Recognition of a Sporosarcina sterol-binding protein by a minibinder

The target is a sterol-binding protein from Sporosarcina, or possibly one domain of it. The site addressed here combines a largely nonpolar helical surface with a strand and a short loop whose backbone is available for hydrogen bonding.

Target sequence: MVIEYEKGLQQTWLEIERKLNDDSAPIQGLNVSYGFNLSGEESGNYVLVFADNQASVTAKETDEADCTLTMKVEDFYKLLAGKLNTTTAFMMGKLKVKGSLGLALKLENILTQYRF

Starting sequence of the 94-residue minibinder: SSLKEILKESLLIQKRAFFVFLAYFVEERKANGEPENEENANLDFVVDEEQRESLDTPEAYVKLAQKYLKGDKKAEKIHEIFLEIFKILKFLIN

This is the structural model for those sequences.
Amino acid sequence: MVIEYEKGLQQTWLEIERKLNDDSAPIQGLNVSYGFNLSGEESGNYVLVFADNQASVTAKETDEADCTLTMKVEDFYKLLAGKLNTTTAFMMGKLKVKGSLGLALKLENILTQYRF
Amino acid sequence: SSLKEILKESLLIQKRAFFVFLAYFVEERKANGEPENEENANLDFVVDEEQRESLDTPEAYVKLAQKYLKGDKKAEKIHEIFLEIFKILKFLIN
């Protein structure tokens, strides 16, 4: 039996940060913060900042973010895979958004440009 | 769940869909480079609990449309459809 290492939420965020910084063209010129309140077996609160053509992720409270997404971790993984329609998720109540809904739409567009 | 609970859930979905409509409209105006003034250039649609709760009357729908749609004729027609659906749902819940 081969022992396989599962990605955890923290490892997923490290990969997101790395890939965004490896190819920062989609985040050029942005100065914005996104909060993520993720729930499930791997719950946690994270802030993703786009500034100076770089991305940084910090595990912290999301109160000050420009746009905060509240969702289950499984839906977060669907978002990263390009398999979550954020508009539908918001309308059905599966995704809560605090702050700019336009920024939430922009985030989906940015993230779907990468393979995570 | 009762019919009344289904209708209340439908009302919440309709309100959220209206917010999505407004957000898309605002983002389209920004993308097309049509800021005729500083207010339009910096306009963002903010979603919070206060806006959801305040969207409980036809007047609240009109106020929100006036703020974000700025008299655009096509968008006003879509807004009228949302307002009509809201009125029907409120009537049926009563």

Two parts of the starting binder meet this site. On its first helix, I13, R16, A17 and V20 cover the patch formed by target T87, F90, M91 and M92, while A23, Y24 and E27 lie against target L101, L105 and G102, respectively. A binder loop carrying F45, V46 and V47 runs alongside target G99 to L101 and pairs with that segment through main-chain hydrogen bonds.

All structures and outcomes here are computed rather than measured, each effect being inferred from a comparison of predicted interfaces. Every variant is made from, and judged against, the best design up to that point, called the parent sequence.

(1) Given F45V, the model expects greatly improved binding. The phenylalanine in the binder loop rests against target L101 and shares a backbone hydrogen bond with it. Valine keeps the bond and gives up the packing, while neighbouring binder D44 comes into contact with target S100. A smaller, β-branched side chain may help the loop lie extended and close to the target. F45V is carried forward.

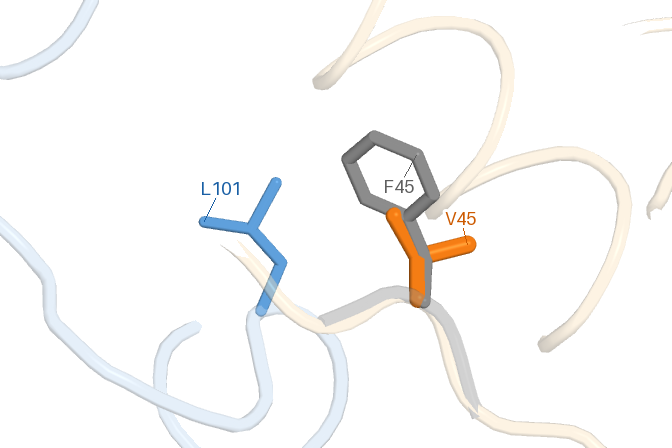
The F45V mutation beside target L101, with the old side chain in gray, the new one in orange and the target in blue. Each close-up shows one of several predicted models, with close polar atoms joined by dashes; only those that persist from model to model count as bonds in the text.

(2) By the model's reckoning, the F19W variant binds about as well as the parent sequence. On the binder's first helix, F19 only grazes target L101, whereas the larger indole packs against it. Meanwhile, binder D44 loses its packing with target S100, so the gain and the loss may offset each other. F19 is retained.

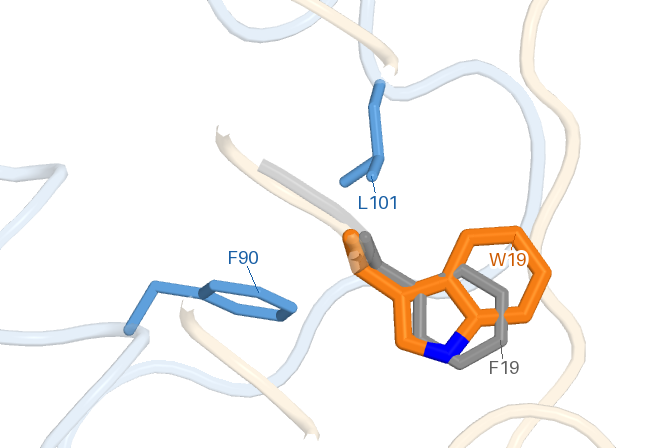
The F19W mutation with target F90 and L101.

(3) Y24K/D44E in the binder is predicted to improve on the parent sequence. In the first helix, Y24 hydrogen-bonds to target T87 and leans on L105, while lysine only brushes both. In the binder loop, glutamate preserves the aspartate's hydrogen bond to target S100 without the accompanying packing. These thinner contacts do not explain the gain, and neither mutation can be credited alone. Both enter the parent sequence.

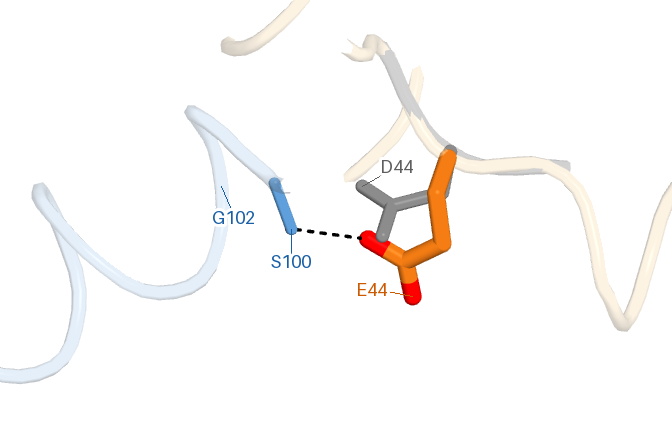
The D44E mutation with target S100 and G102.

(4) Given A31K, the model expects essentially unaltered binding. Position 31 lies farther along the binder's first helix, where neither alanine nor lysine makes a lasting contact with the target. The added length and charge presumably go into solvent, and the mutation is not kept.

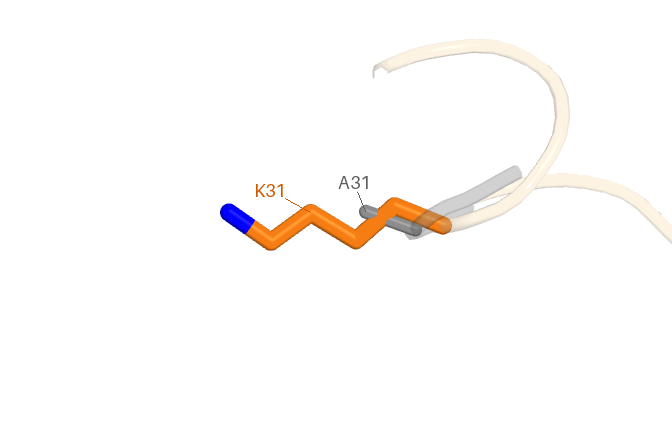
The A31K mutation, with no target residue near enough to be drawn.

(5) By the model's reckoning, the R16M variant is a far weaker binder than the parent sequence. R16, on the binder's first helix, lies against target F90 and M91 and hydrogen-bonds to the M91 backbone. Methionine can mimic the arginine's aliphatic stem but cannot donate that bond, which is a plausible cause of the loss. The variant cannot be placed reliably on the target, so its own contacts are unknown. R16 stays.

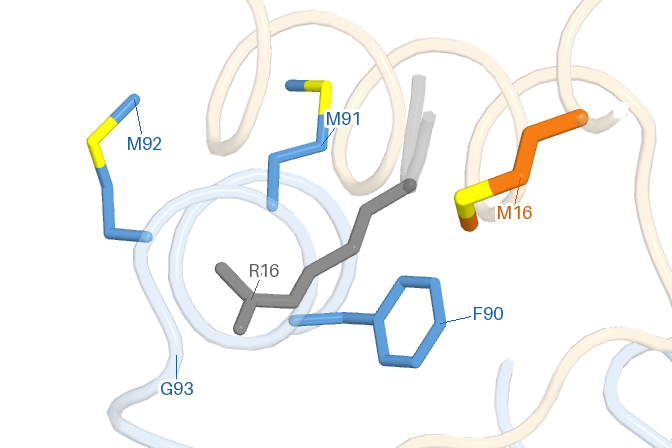
The R16M variant laid onto the parent's pose, with target F90, M91, M92 and G93.

(6) E44L in the binder loop gives much poorer predicted binding. The glutamate forms a hydrogen bond with target S100, whereas leucine has no polar group to offer and scarcely reaches the serine. Since aspartate also makes this bond, the position appears to need a side chain that can accept one. E44 is retained.

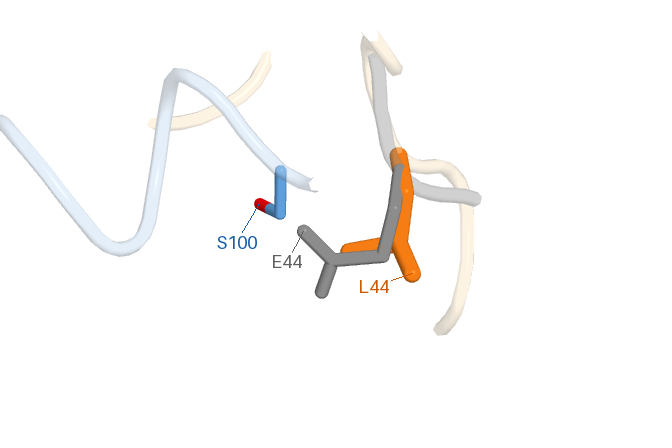
The E44L mutation with target S100.

(7) With V46Q, the expected binding is about the same. Valine in the binder loop sits against target G99, and glutamine keeps that contact while adding a hydrogen bond to the backbone of target S100. The new bond may only repay the cost of desolvating and ordering a flexible amide. The parent sequence is unchanged.

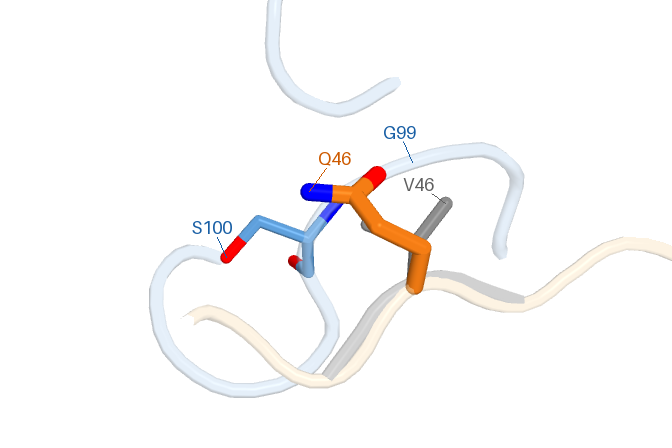
The V46Q mutation with target G99 and S100.

(8) The model rates the E44K/D48A variant far below the parent sequence. In the parent's loop, E44 hydrogen-bonds to target S100 and D48 skims target V97 and K98. The variant yields no dependable arrangement of the complex from which to read new contacts. Losing the acceptor at position 44 would be consistent with E44L, but the pair also removes two negative charges and adds a positive one near target lysines, and these effects cannot be separated. Neither mutation is kept.

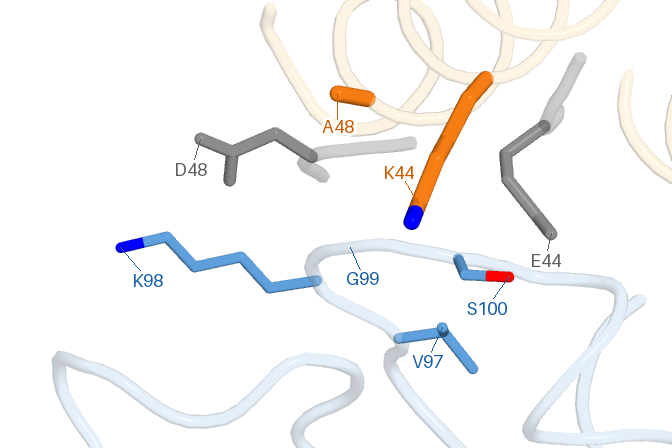
The E44K/D48A variant laid onto the parent's pose, with target V97, K98, G99 and S100.

(9) F19L in the binder is predicted to be on par with the parent sequence. The phenylalanine has only glancing contact with target F90 and L101, and leucine retains a light touch on L101. Taken with F19W, this suggests a position at the rim of the interface that accepts nonpolar side chains of quite different sizes. F19 again stays.

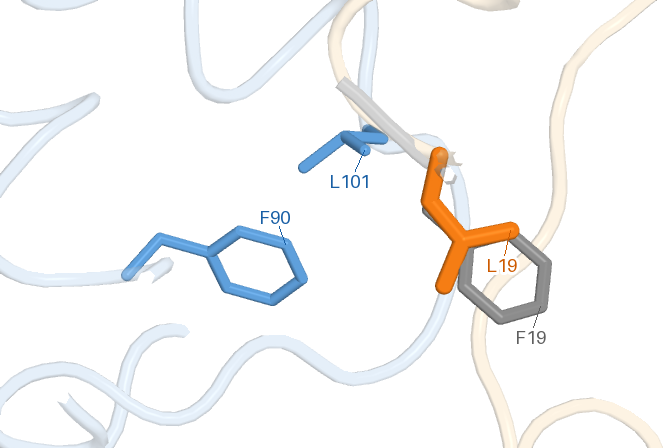
The F19L mutation with target F90 and L101.

(10) Given V47A, the model expects little change in binding. This valine in the binder loop packs against target V97 and L101 and makes a main-chain hydrogen bond with G99. Alanine holds on to the L101 contact alone. The contacts do not account for such tolerance, and with nothing gained, V47 remains.

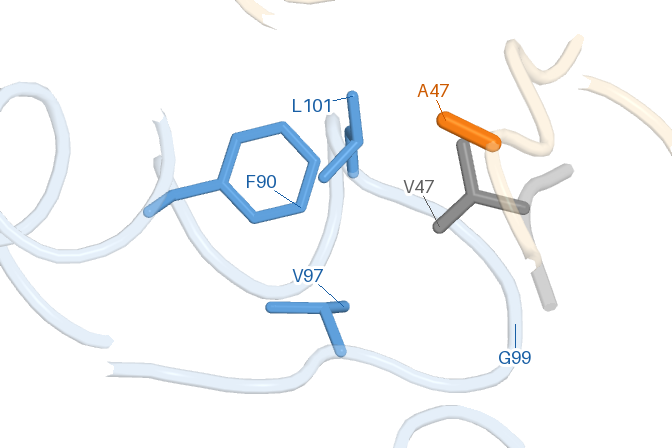
The V47A mutation with target F90, V97, G99 and L101.

(11) By the model's reckoning, the L43K/L64E variant binds more weakly than the parent sequence. Binder position 43 is in the loop and position 64 in the fourth helix, and neither engages the target consistently before or after mutation. Interface contacts therefore offer no explanation. Exchanging leucines for charged residues might disturb the binder's own packing or the support of its loop. Both leucines are retained.

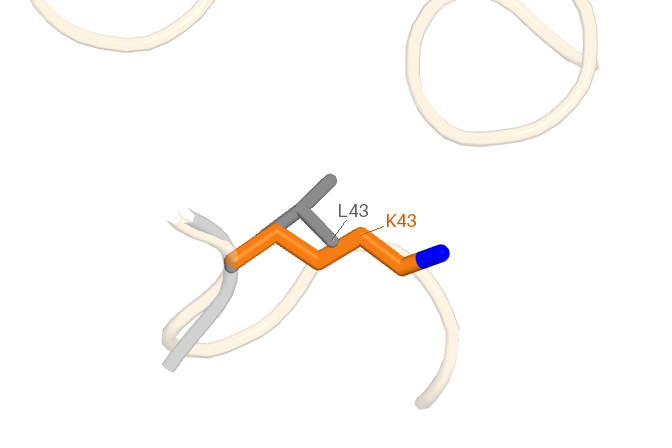
The L43K mutation, with no target residue within drawing range.

(12) V20T in the binder's first helix makes for a poorer predicted binder. Valine fits against target T87 and F90, while threonine keeps only the T87 contact. The two side chains are nearly the same shape, so the loss probably comes from putting a hydroxyl in place of a methyl group beside a nonpolar ring. V20 stays.

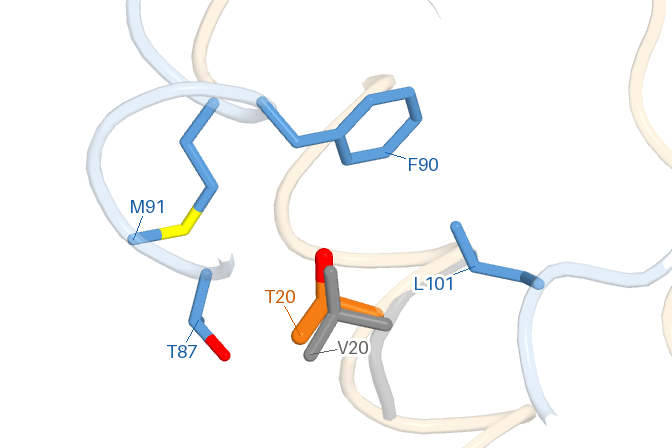
The V20T mutation with target T87, F90, M91 and L101.

(13) Given A23V/V45Y, the model expects sharply diminished binding. Both binder positions converge on target L101, A23 by packing from the first helix and V45 by a backbone hydrogen bond from the loop. The variant's placement is too uncertain for its contacts to be described. Crowding around target L101 is a reasonable inference, and agrees with the earlier preference for valine over phenylalanine at position 45, although either mutation could be responsible. The pair is set aside.

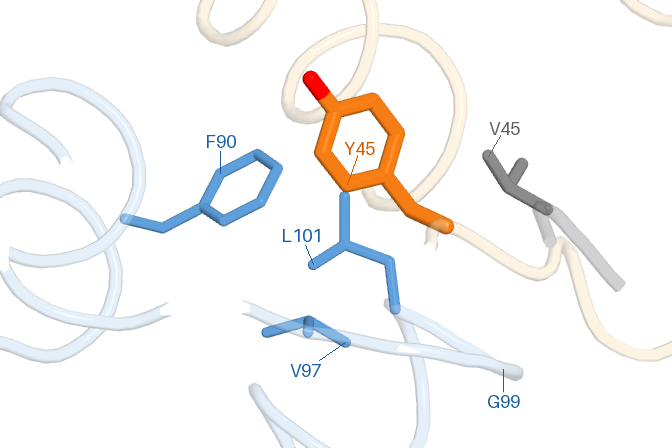
The V45Y mutation, with the variant laid onto the parent's pose, beside target F90, V97, G99 and L101.

(14) By the model's reckoning, the R52I variant is a stronger binder than the parent sequence. Arginine, in the binder's third helix, has no persistent partner on the target, whereas isoleucine settles against target F90. That ring already meets binder R16 and V20, so the branched hydrocarbon probably extends an existing nonpolar cluster and shields more of it from water. R52I is carried forward.

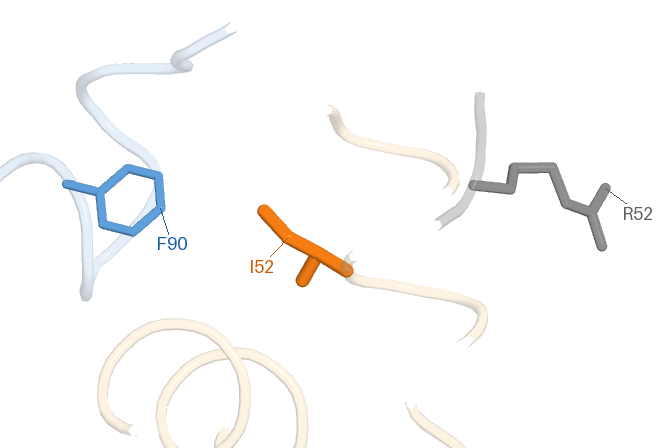
The R52I mutation beside target F90, with the earlier binder laid onto the variant's pose.

(15) I13E/V20F in the binder's first helix is predicted to bind less well than the parent sequence. I13 lies against target M91 and M92, which glutamate hardly touches. Phenylalanine at position 20 keeps the contacts with target T87 and F90 and reaches L105, and binder R16 gains a contact with target G93. A carboxylate beside the methionines may cost more than the added packing returns, but the bulky ring could also be unfavorable. Neither mutation is adopted.

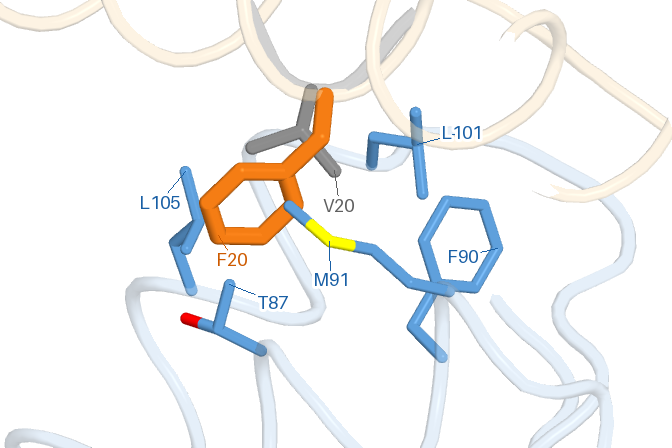
The V20F mutation with target T87, F90, M91, L101 and L105.

(16) Given S10I, the model expects binding to stay much as it is. Position 10 precedes the contact-making stretch of the binder's first helix, and neither serine nor isoleucine holds a contact with the target. Added nonpolar surface seems to bring nothing when it has no partner. S10 is retained.

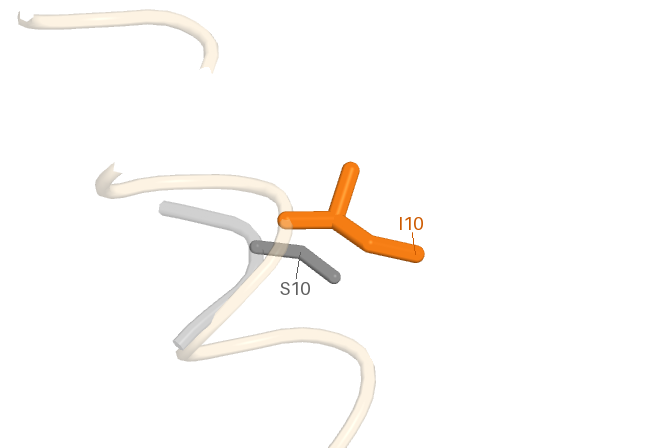
The S10I mutation, with no target residue close enough to appear.

(17) The model judges the V46S/I52K variant a much weaker binder than the parent sequence. In the binder loop, valine's packing against target G99 gives way to faint contact between serine and target G99 and S100. In the third helix, lysine loses the isoleucine's hold on target F90, resembling the arginine that once stood there. Nonpolar packing is thus removed in both places, and each loss may contribute. V46 and I52 stay.

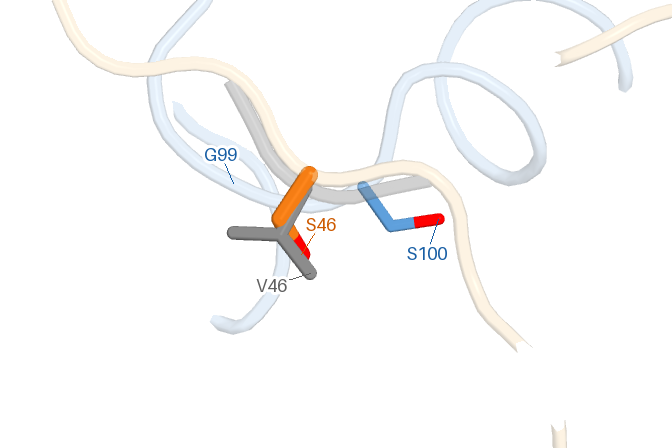
The V46S mutation with target G99 and S100.

(18) D48N in the binder loop is expected to be about level with the parent sequence. Aspartate and asparagine both make only marginal contact with target V97 and K98. The charge at position 48 therefore seems dispensable, which points toward position 44 in the E44K/D48A result, though alanine at 48 is not tested alone. D48 is retained.

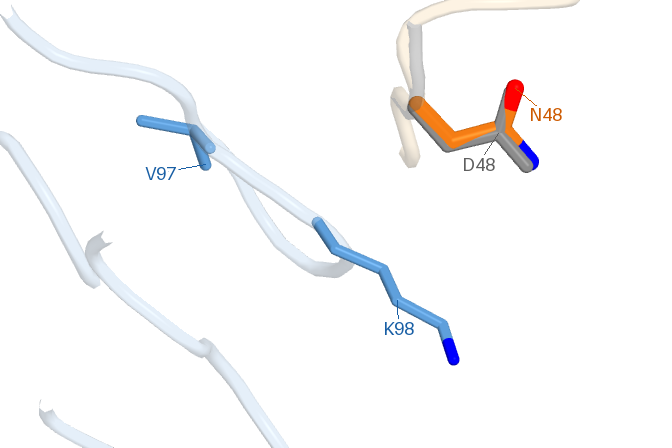
The D48N mutation with target V97 and K98.

The best design of the series carries Y24K/D44E/F45V/R52I. It is predicted to bind far better than the starting sequence, and its interface is modelled with confidence.

Final sequence: SSLKEILKESLLIQKRAFFVFLAKFVEERKANGEPENEENANLEVVVDEEQIESLDTPEAYVKLAQKYLKGDKKAEKIHEIFLEIFKILKFLIN

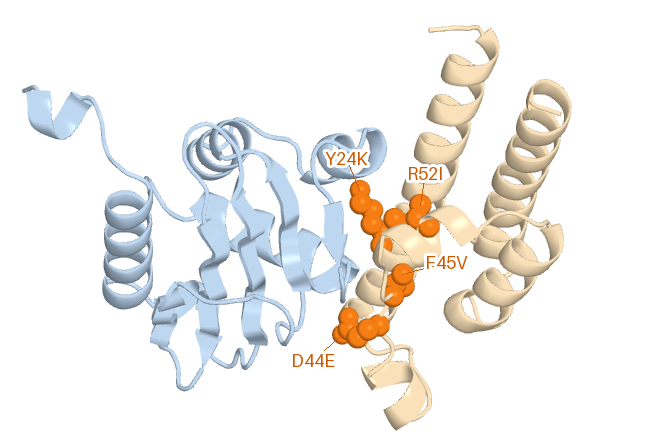
The whole final complex, with the target in pale blue, the binder in pale orange and the side chains that differ from the start as orange spheres.

Against the target's helical patch, the predictions favor nonpolar cover together with a hydrogen bond to the backbone. Binder I13 and A17 meet the methionines, V20 and I52 meet target F90, and R16 supplies both packing and the bond to target M91. Single mutations support arginine over methionine at binder position 16, valine over threonine at 20, and isoleucine over arginine at 52. Binder A23, K24, E27 and E49 complete the surface against target L101, L105, G102 and K96, respectively, although their separate contributions are untested.

Along target G99 to L101, the predictions favor a binder loop that pairs through its backbone, with a compact valine at position 45 and an acidic hydrogen-bond acceptor at 44 for target S100. They argue against leucine at 44 and an aromatic ring at 45. On the less certain evidence of paired mutations, they also discourage charge at binder positions 13, 43 and 64, extra bulk at 23, and serine at 46 combined with lysine at 52. Binder positions 10, 19, 31 and 47 tolerate the replacements tried, as do 46 with glutamine and 48 with asparagine, but none of these changes improves predicted binding.